Side-chain swaps in a nanobody against a Polaribacter RelE/ParE family toxin

The nanobody covers a largely helical surface of a type II toxin-antitoxin system RelE/ParE family toxin from Polaribacter, where aromatic and aliphatic side chains lie among polar ones. All structures and outcomes here are in silico predictions, not measurements.

Target: MEVVWTEESKKSLNEIYKTIFEKSPQNALMVFNELILLGDSLKNTTLEYSKDLIINDEAVRVVSKWSYKVIYKKTVNTIFILDLFDSRQDLDKLFVFKKRS

Starting nanobody: QVQLVESGGGLVQVGGSLRLSCVVSGSFSSIYSIGWYRQAPGKRREMVADISSGGYIHYAGSVKGRFTISRDNAKKTSYLQMNNVKPEDTGVYYCRLIDGNDYWGQGTQVTVSS

Here is the predicted structure of the unmutated complex.
Amino acid sequence: MEVVWTEESKKSLNEIYKTIFEKSPQNALMVFNELILLGDSLKNTTLEYSKDLIINDEAVRVVSKWSYKVIYKKTVNTIFILDLFDSRQDLDKLFVFKKRS
Amino acid sequence: QVQLVESGGGLVQVGGSLRLSCVVSGSFSSIYSIGWYRQAPGKRREMVADISSGGYIHYAGSVKGRFTISRDNAKKTSYLQMNNVKPEDTGVYYCRLIDGNDYWGQGTQVTVSS
Repeated sequence: MEVVWTEESKKSLNEIYKTIFEKSPQNALMVFNELILLGDSLKNTTLEYSKDLIINDEAVRVVSKWSYKVIYKKTVNTIFILDLFDSRQDLDKLFVFKKRS
Repeated sequence: QVQLVESGGGLVQVGGSLRLSCVVSGSFSSIYSIGWYRQAPGKRREMVADISSGGYIHYAGSVKGRFTISRDNAKKTSYLQMNNVKPEDTGVYYCRLIDGNDYWGQGTQVTVSS
């Protein structure tokens, strides 16, 4: 099982880091690393997202740490990290993903 | 196994320049940050600069405008160009790679003399 970070997810992670960095480089780095750990840990999950639509399903899921949301999609052999955002600042993204589930 | 080896440290005069190198061996995640930290005697280790896998760069305020971080992906090497060095830049400089795991090099000494 492999975890692939999309270009959008890399950009979003950097924006989170940059936002925190100006006030606390140590906290920014801690958040950065914890979000990498969270996303990469999804390869170890035994949960199935849909028993009926595992292959070729664009089933988008969300996992959280603190106020941050990690948006991902699990395929047969790959976890795609699609995006990350701070739910306190990007409520529209949270609302969009609720409509899709 | 990821290993980081720093080089390029040494004695440099105030106002001078020095370039540090960090060579990374082994396999690591496509999402990462590689950066430079320093520790002066009797002080805690502090961040100097980092560059992420997307090419995003961050500097500590104390070095901004004087230091430049870069990388050569083909050589798996990060560079820290130190210009206009000051006595407070003296310390051991460590390379650090974070990819969910946390890897440190052994450090290279930089000494700024007047």

Numbering is sequential along each chain, not by an antibody scheme. Each step alters the incumbent, the best binder so far, and is compared with it.

Step 1. Ser29→Ala with Tyr56→Lys probably binds far more loosely than the incumbent. In CDR1, Ser29 only grazes target Asp40, while Tyr56 in CDR2 rests on target Lys11 and Asn14. The variant has no reliable pose, possibly because the new lysine brings like charges together.

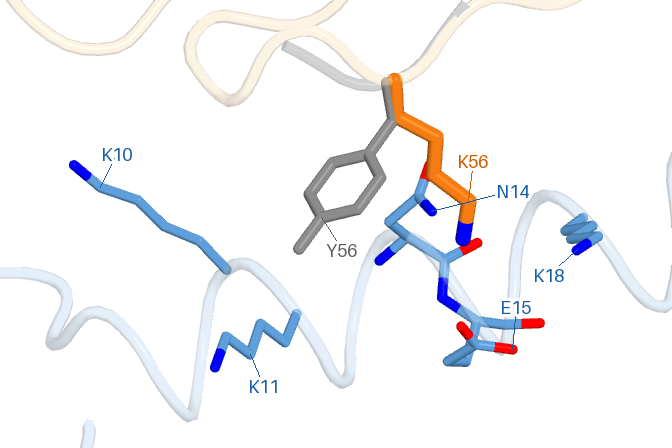
Tyr56→Lys on the earlier pose near target Lys11 and Asn14, with the old side chain gray, the new one orange and target residues blue. Throughout, dashed lines are the polar contacts of just the one model drawn; the discussion ignores those that don't recur across predictions.

Step 2. The Ser33→Arg, Tyr59→Phe variant is predicted to lose much affinity. Ser33 in CDR1 lies against target Phe32, and Tyr59 in CDR2 skims target Phe21. No dependable complex emerges, and a long, charged arginine may not fit where serine sits.

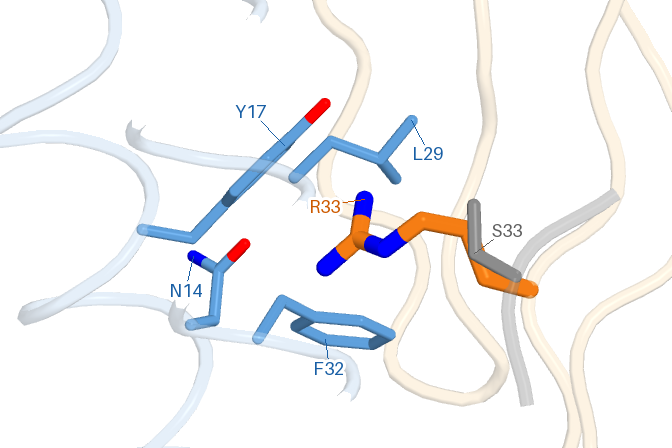
Ser33→Arg on the earlier pose, near target Tyr17, Leu29 and Phe32.

Step 3. Should Tyr56→Lys and Asp99→Lys be adopted, the target is expected to be held far more weakly. Asp99 in CDR3 only brushes target Asn33, Ile36 and Asp40, and the variant's placement is uncertain. Lysine again replaces the ring beside target Lys11, which makes it suspect without isolating it.

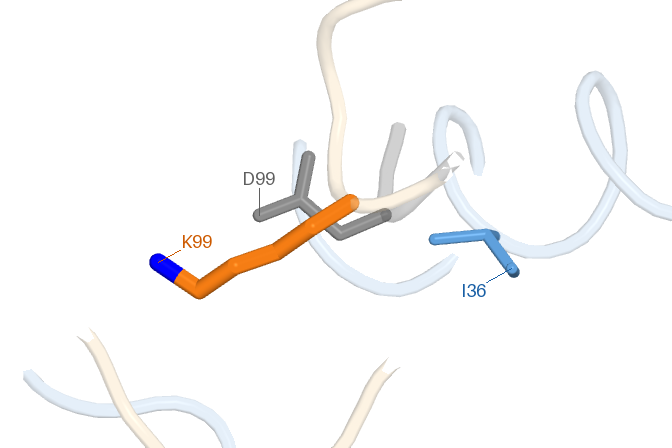
Asp99→Lys on the earlier pose, near target Ile36.

Step 4. In the model, His58→Tyr with Ile98→Asn appears to compromise binding severely. His58 in CDR2 hydrogen-bonds to target Asn14 and meets Tyr17 and Phe21; Ile98 in CDR3 covers target Leu29 and Asn33. The pose becomes unreliable, perhaps because one swap alters a hydrogen-bonding group while the other puts an amide against leucine.

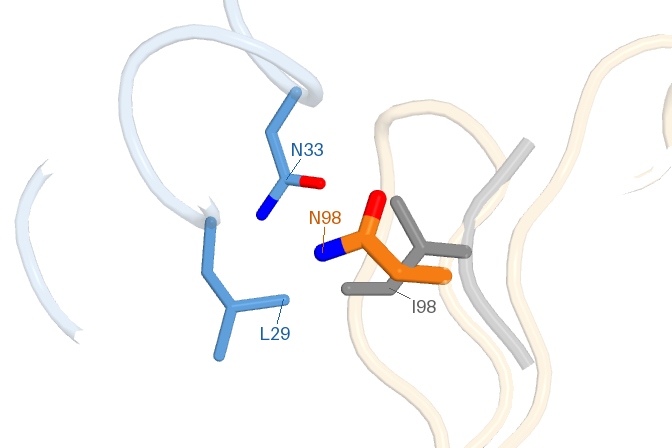
Ile98→Asn beside target Leu29 and Asn33.

Step 5. With Ser30→Gly, Ser53→Tyr and Gly100→Thr, predicted association seems to deteriorate sharply. Ser30 scarcely reaches target Lys10, Ser53 has no consistent partner, and the Gly100 backbone hydrogen-bonds to target Asn33. No clear pose results; added bulk at binder position 53 or 100 could be responsible.

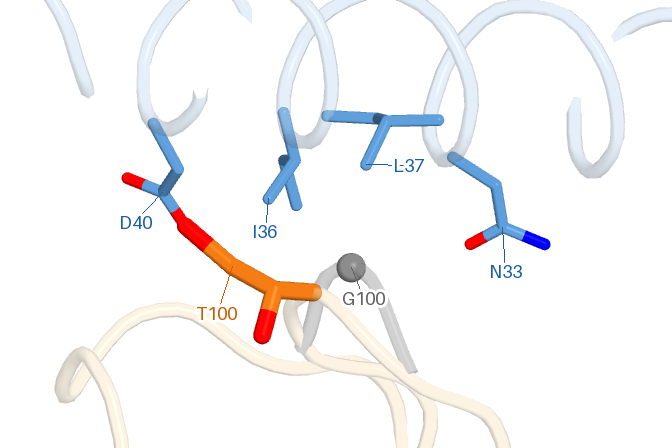
Gly100→Thr beside target Asn33, Ile36, Leu37 and Asp40.

Step 6. Bearing Ser29→Gly, Ile31→Thr and Tyr56→Leu, the binder is predicted to bind far more strongly. The pose shifts, and Gly29 makes no lasting contact. Ile31 in CDR1 lies on target Trp5, Lys10, Leu13 and Ile36, whereas Thr31 meets Ile36 and Leu37. Leu56 exchanges the tyrosine's partners, target Lys11 and Asn14, for Phe32, a good nonpolar match.

Binder Ser33 leaves target Phe32 for Leu29 and hydrogen-bonds to Asn33 through both backbone and side chain, while binder Gly100 loses its bond to that asparagine. The smaller side chains may permit this reseating, though none can be credited alone. All three swaps enter the incumbent.

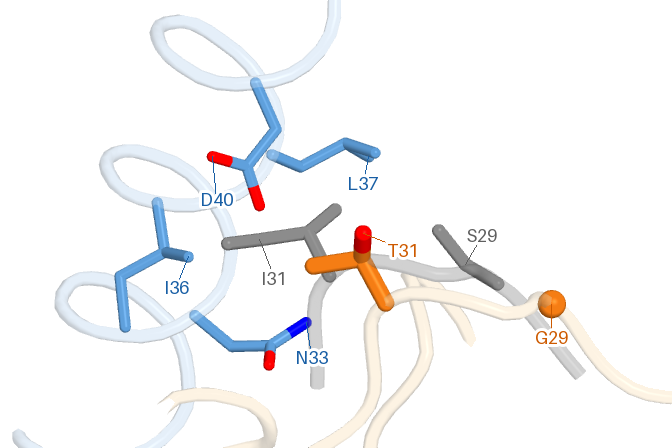
Ile31→Thr and Ser29→Gly, with the old binder laid onto the new pose, near target Asn33, Ile36, Leu37 and Asp40.

Step 7. Ser52→Trp with Ser53→Leu is probably much looser than the new incumbent. These CDR2 serines sit against target Phe32 and at the edge of Ile36, respectively. The variant cannot be placed with confidence, suggesting little room for large side chains despite the hydrophobic surroundings.

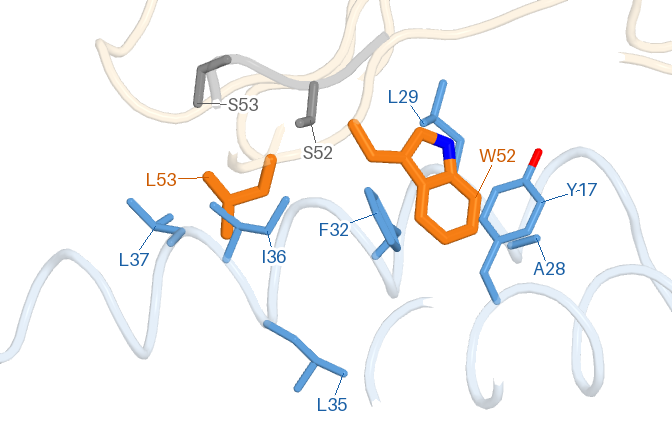
Ser52→Trp and Ser53→Leu on the earlier pose, near target Phe32, Leu35 and Ile36.

Step 8. The Gly35→Val, His58→Phe variant is expected to lose considerable affinity. Gly35 in CDR1 just reaches target Leu29, and His58 now lies on target Tyr17 and Phe32 while still bonding to Asn14. Phenylalanine cannot make that bond and valine may crowd the interface; either could explain the lack of a trustworthy pose.

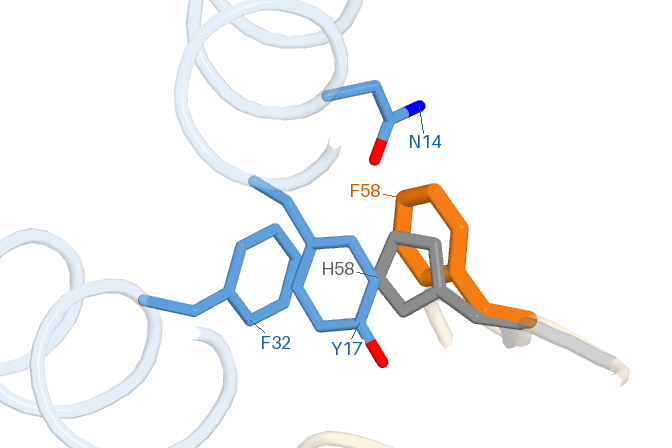
His58→Phe on the earlier pose, near target Asn14, Tyr17 and Phe32.

Step 9. Should Arg96→Phe and Gly100→Asp be adopted, the modelled hold on the target is much weaker. Arg96 in CDR3 rests on target Gln26 and hydrogen-bonds to its backbone, while Gly100 grazes target Asn33 and Glu34. The pose is left undefined, plausibly because a donor is lost and a carboxylate approaches a glutamate.

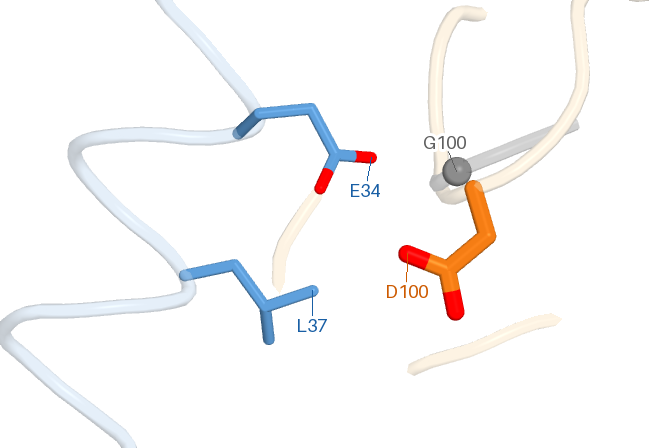
Gly100→Asp on the earlier pose, near target Glu34 and Leu37.

Step 10. Gly35→Ser with Arg96→His appears to undermine predicted binding greatly. The binder adopts a different pose in which neither new residue keeps a stable contact, so their links to target Leu29 and Gln26 disappear. Histidine may be too short to stand in for arginine.

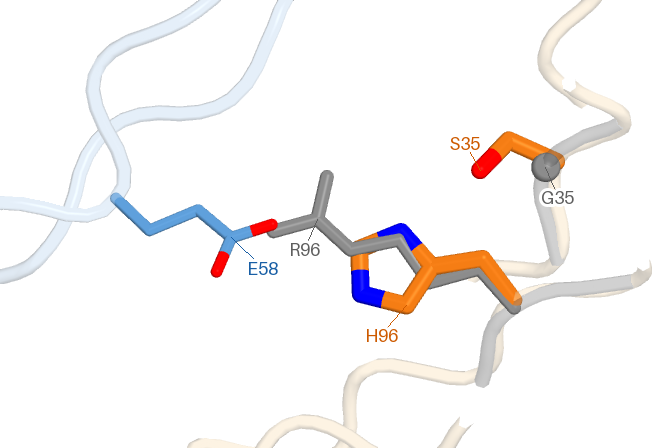
Arg96→His and Gly35→Ser, with the old binder laid onto the new pose and target Glu58 drawn.

Step 11. With Ser52→Ile, Arg96→Tyr and Gly100→Arg, computed association seems to fall steeply. No credible pose remains. The variant enlarges the residue against target Phe32 and again removes the arginine that reaches target Gln26, so several causes are possible.

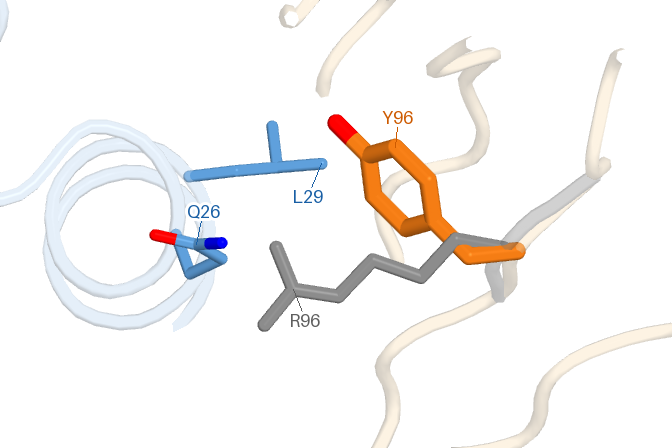
Arg96→Tyr on the earlier pose, near target Gln26 and Leu29.

Step 12. Bearing Gly35→Trp and Ile98→Phe, the binder is predicted to bind far less strongly. In the incumbent, Ile98 covers target Leu29, Met30 and Asn33, with a backbone hydrogen bond to the last. The variant sits differently, with Trp35 on target Phe32 and Phe98 on target Trp5, Leu13, Phe32 and Ile36. These new hydrophobic contacts apparently do not repay the loss of the earlier arrangement.

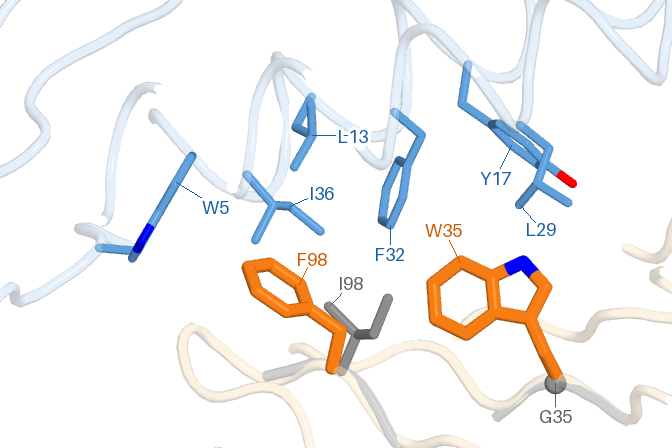
Ile98→Phe and Gly35→Trp, with the old binder laid onto the new pose, near target Trp5, Leu13, Phe32 and Ile36.

Step 13. Gly35→Ile with Ser53→Met probably binds much more loosely. The original residues lie at the fringes of target Leu29 and Ile36, and enlarging both leaves the pose unresolved. A slight contact need not mean there is space to fill.

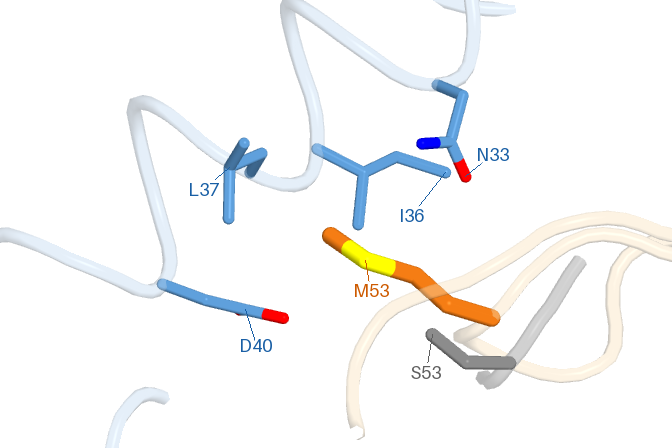
Ser53→Met on the earlier pose, near target Asn33, Ile36, Leu37 and Asp40.

Step 14. The Ser33→Glu, Asp50→Trp, His58→Ser variant is predicted to lose a great deal of affinity. The replaced residues hydrogen-bond to target Asn33, Tyr17 and Asn14, respectively, and Asp50 in CDR2 also touches target Leu29. Disturbing all three polar anchors may be why no convincing pose forms.

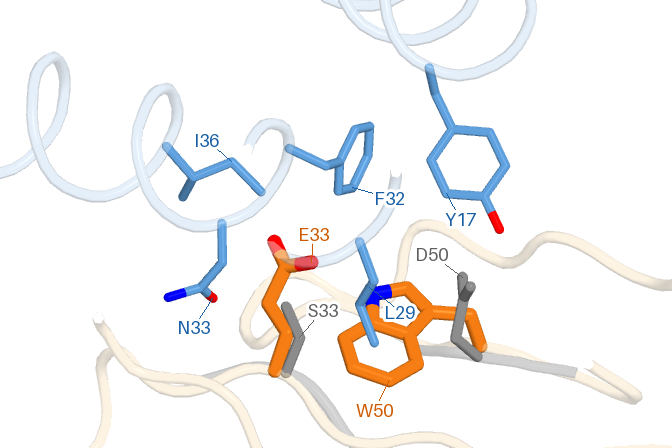
Ser33→Glu and Asp50→Trp on the earlier pose, near target Tyr17, Leu29, Phe32 and Asn33.

Step 15. Should Gly54→Pro and Ile98→Val be adopted, the target is expected to be held more tightly. Gly54 in CDR2 has no regular partner, but Pro54 lies against target Ile36 and may also stiffen the loop. Val98 retains the isoleucine's contacts with target Leu29, Met30 and Asn33, including the backbone bond. Binder Leu56 gains target Leu13, while binder Arg96 no longer rests on Gln26 but still bonds to its backbone. The added nonpolar contact may explain the gain, though the swaps are not separated. Both join the incumbent.

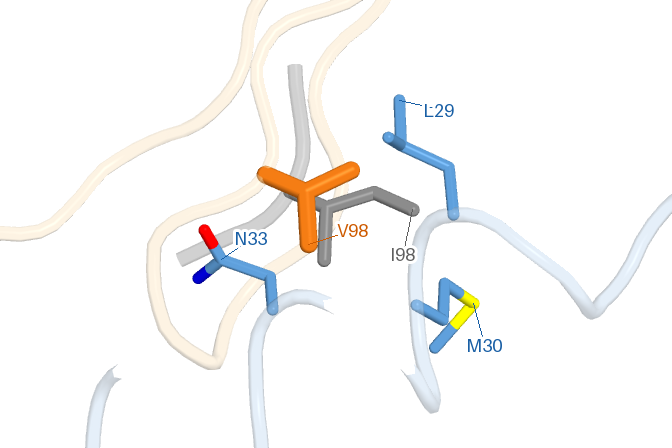
Ile98→Val beside target Leu29, Met30 and Asn33.

Step 16. Ile34→Phe with Asp50→His appears to impair modelled binding heavily. Ile34 in CDR1 hardly meets target Leu29, whereas Asp50 touches it and hydrogen-bonds to target Tyr17. The pose is indeterminate; histidine may be a poor substitute for the carboxylate, or phenylalanine may distort the binder.

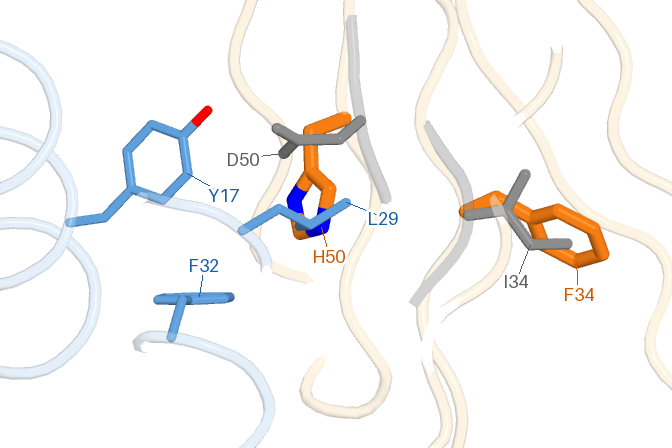
Asp50→His and Ile34→Phe on the earlier pose, near target Tyr17, Leu29 and Phe32.

Step 17. With His58→Val and Asp102→Val, predicted association seems to worsen greatly. Asp102 in CDR3 lies on target Met30, and His58 bonds to target Asn14 beside Tyr17 and Phe32. Valine offers neither the ring nor the hydrogen bond of histidine, which may account for the absence of a firm pose.

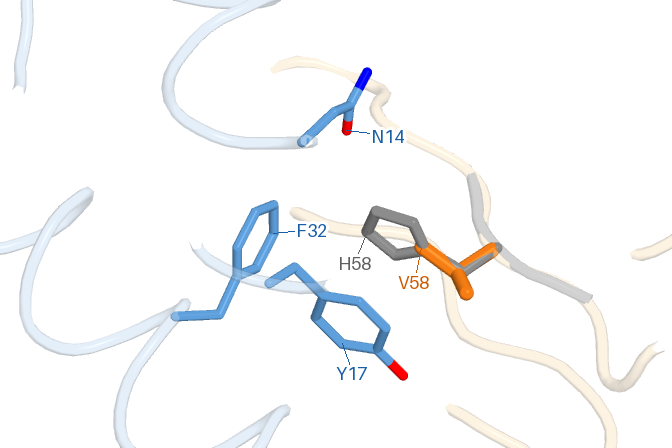
His58→Val on the earlier pose, near target Asn14, Tyr17 and Phe32.

The best design is the incumbent from step 15, carrying Ser29→Gly, Ile31→Thr, Gly54→Pro, Tyr56→Leu and Ile98→Val. It is predicted to bind far more strongly than the starting nanobody, with a confidently modelled interface.

Final nanobody: QVQLVESGGGLVQVGGSLRLSCVVSGSFGSTYSIGWYRQAPGKRREMVADISSPGLIHYAGSVKGRFTISRDNAKKTSYLQMNNVKPEDTGVYYCRLVDGNDYWGQGTQVTVSS

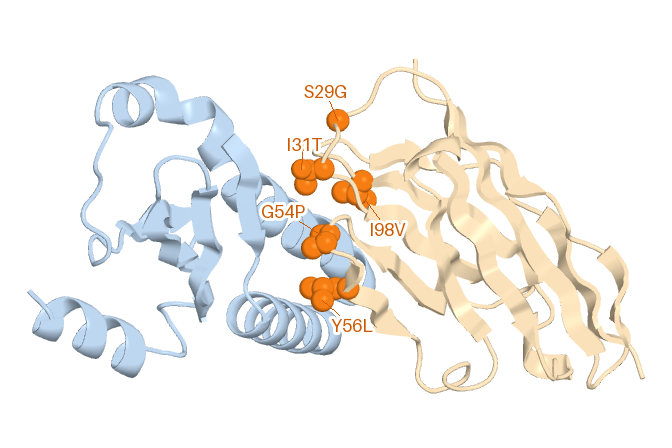
The final complex, with the target pale blue, the binder pale orange and side chains that differ from the start as orange spheres.

The predictions favor modestly sized side chains over the target's hydrophobic residues: binder Leu56 on Leu13 and Phe32, Pro54 on Ile36, Val98 on Leu29 and Met30, and Ser52 on Phe32. Binder Thr31 covers target Ile36 and Leu37 and, in the final model, hydrogen-bonds to Asp40. Framework Met47 rests on target Phe21, and binder Asp102 on Met30.

They also favor keeping the hydrogen bonds from binder Ser33 and the Val98 backbone to target Asn33, from Asp50 to Tyr17, from His58 to Asn14, and from Arg96 to the Gln26 backbone. They disfavor replacing those polar side chains, enlarging binder Gly35, Ser52, Ser53 or Gly100, and placing lysine at binder position 56 or asparagine or phenylalanine at 98. Since every swap comes with others, these preferences are inferred from combinations.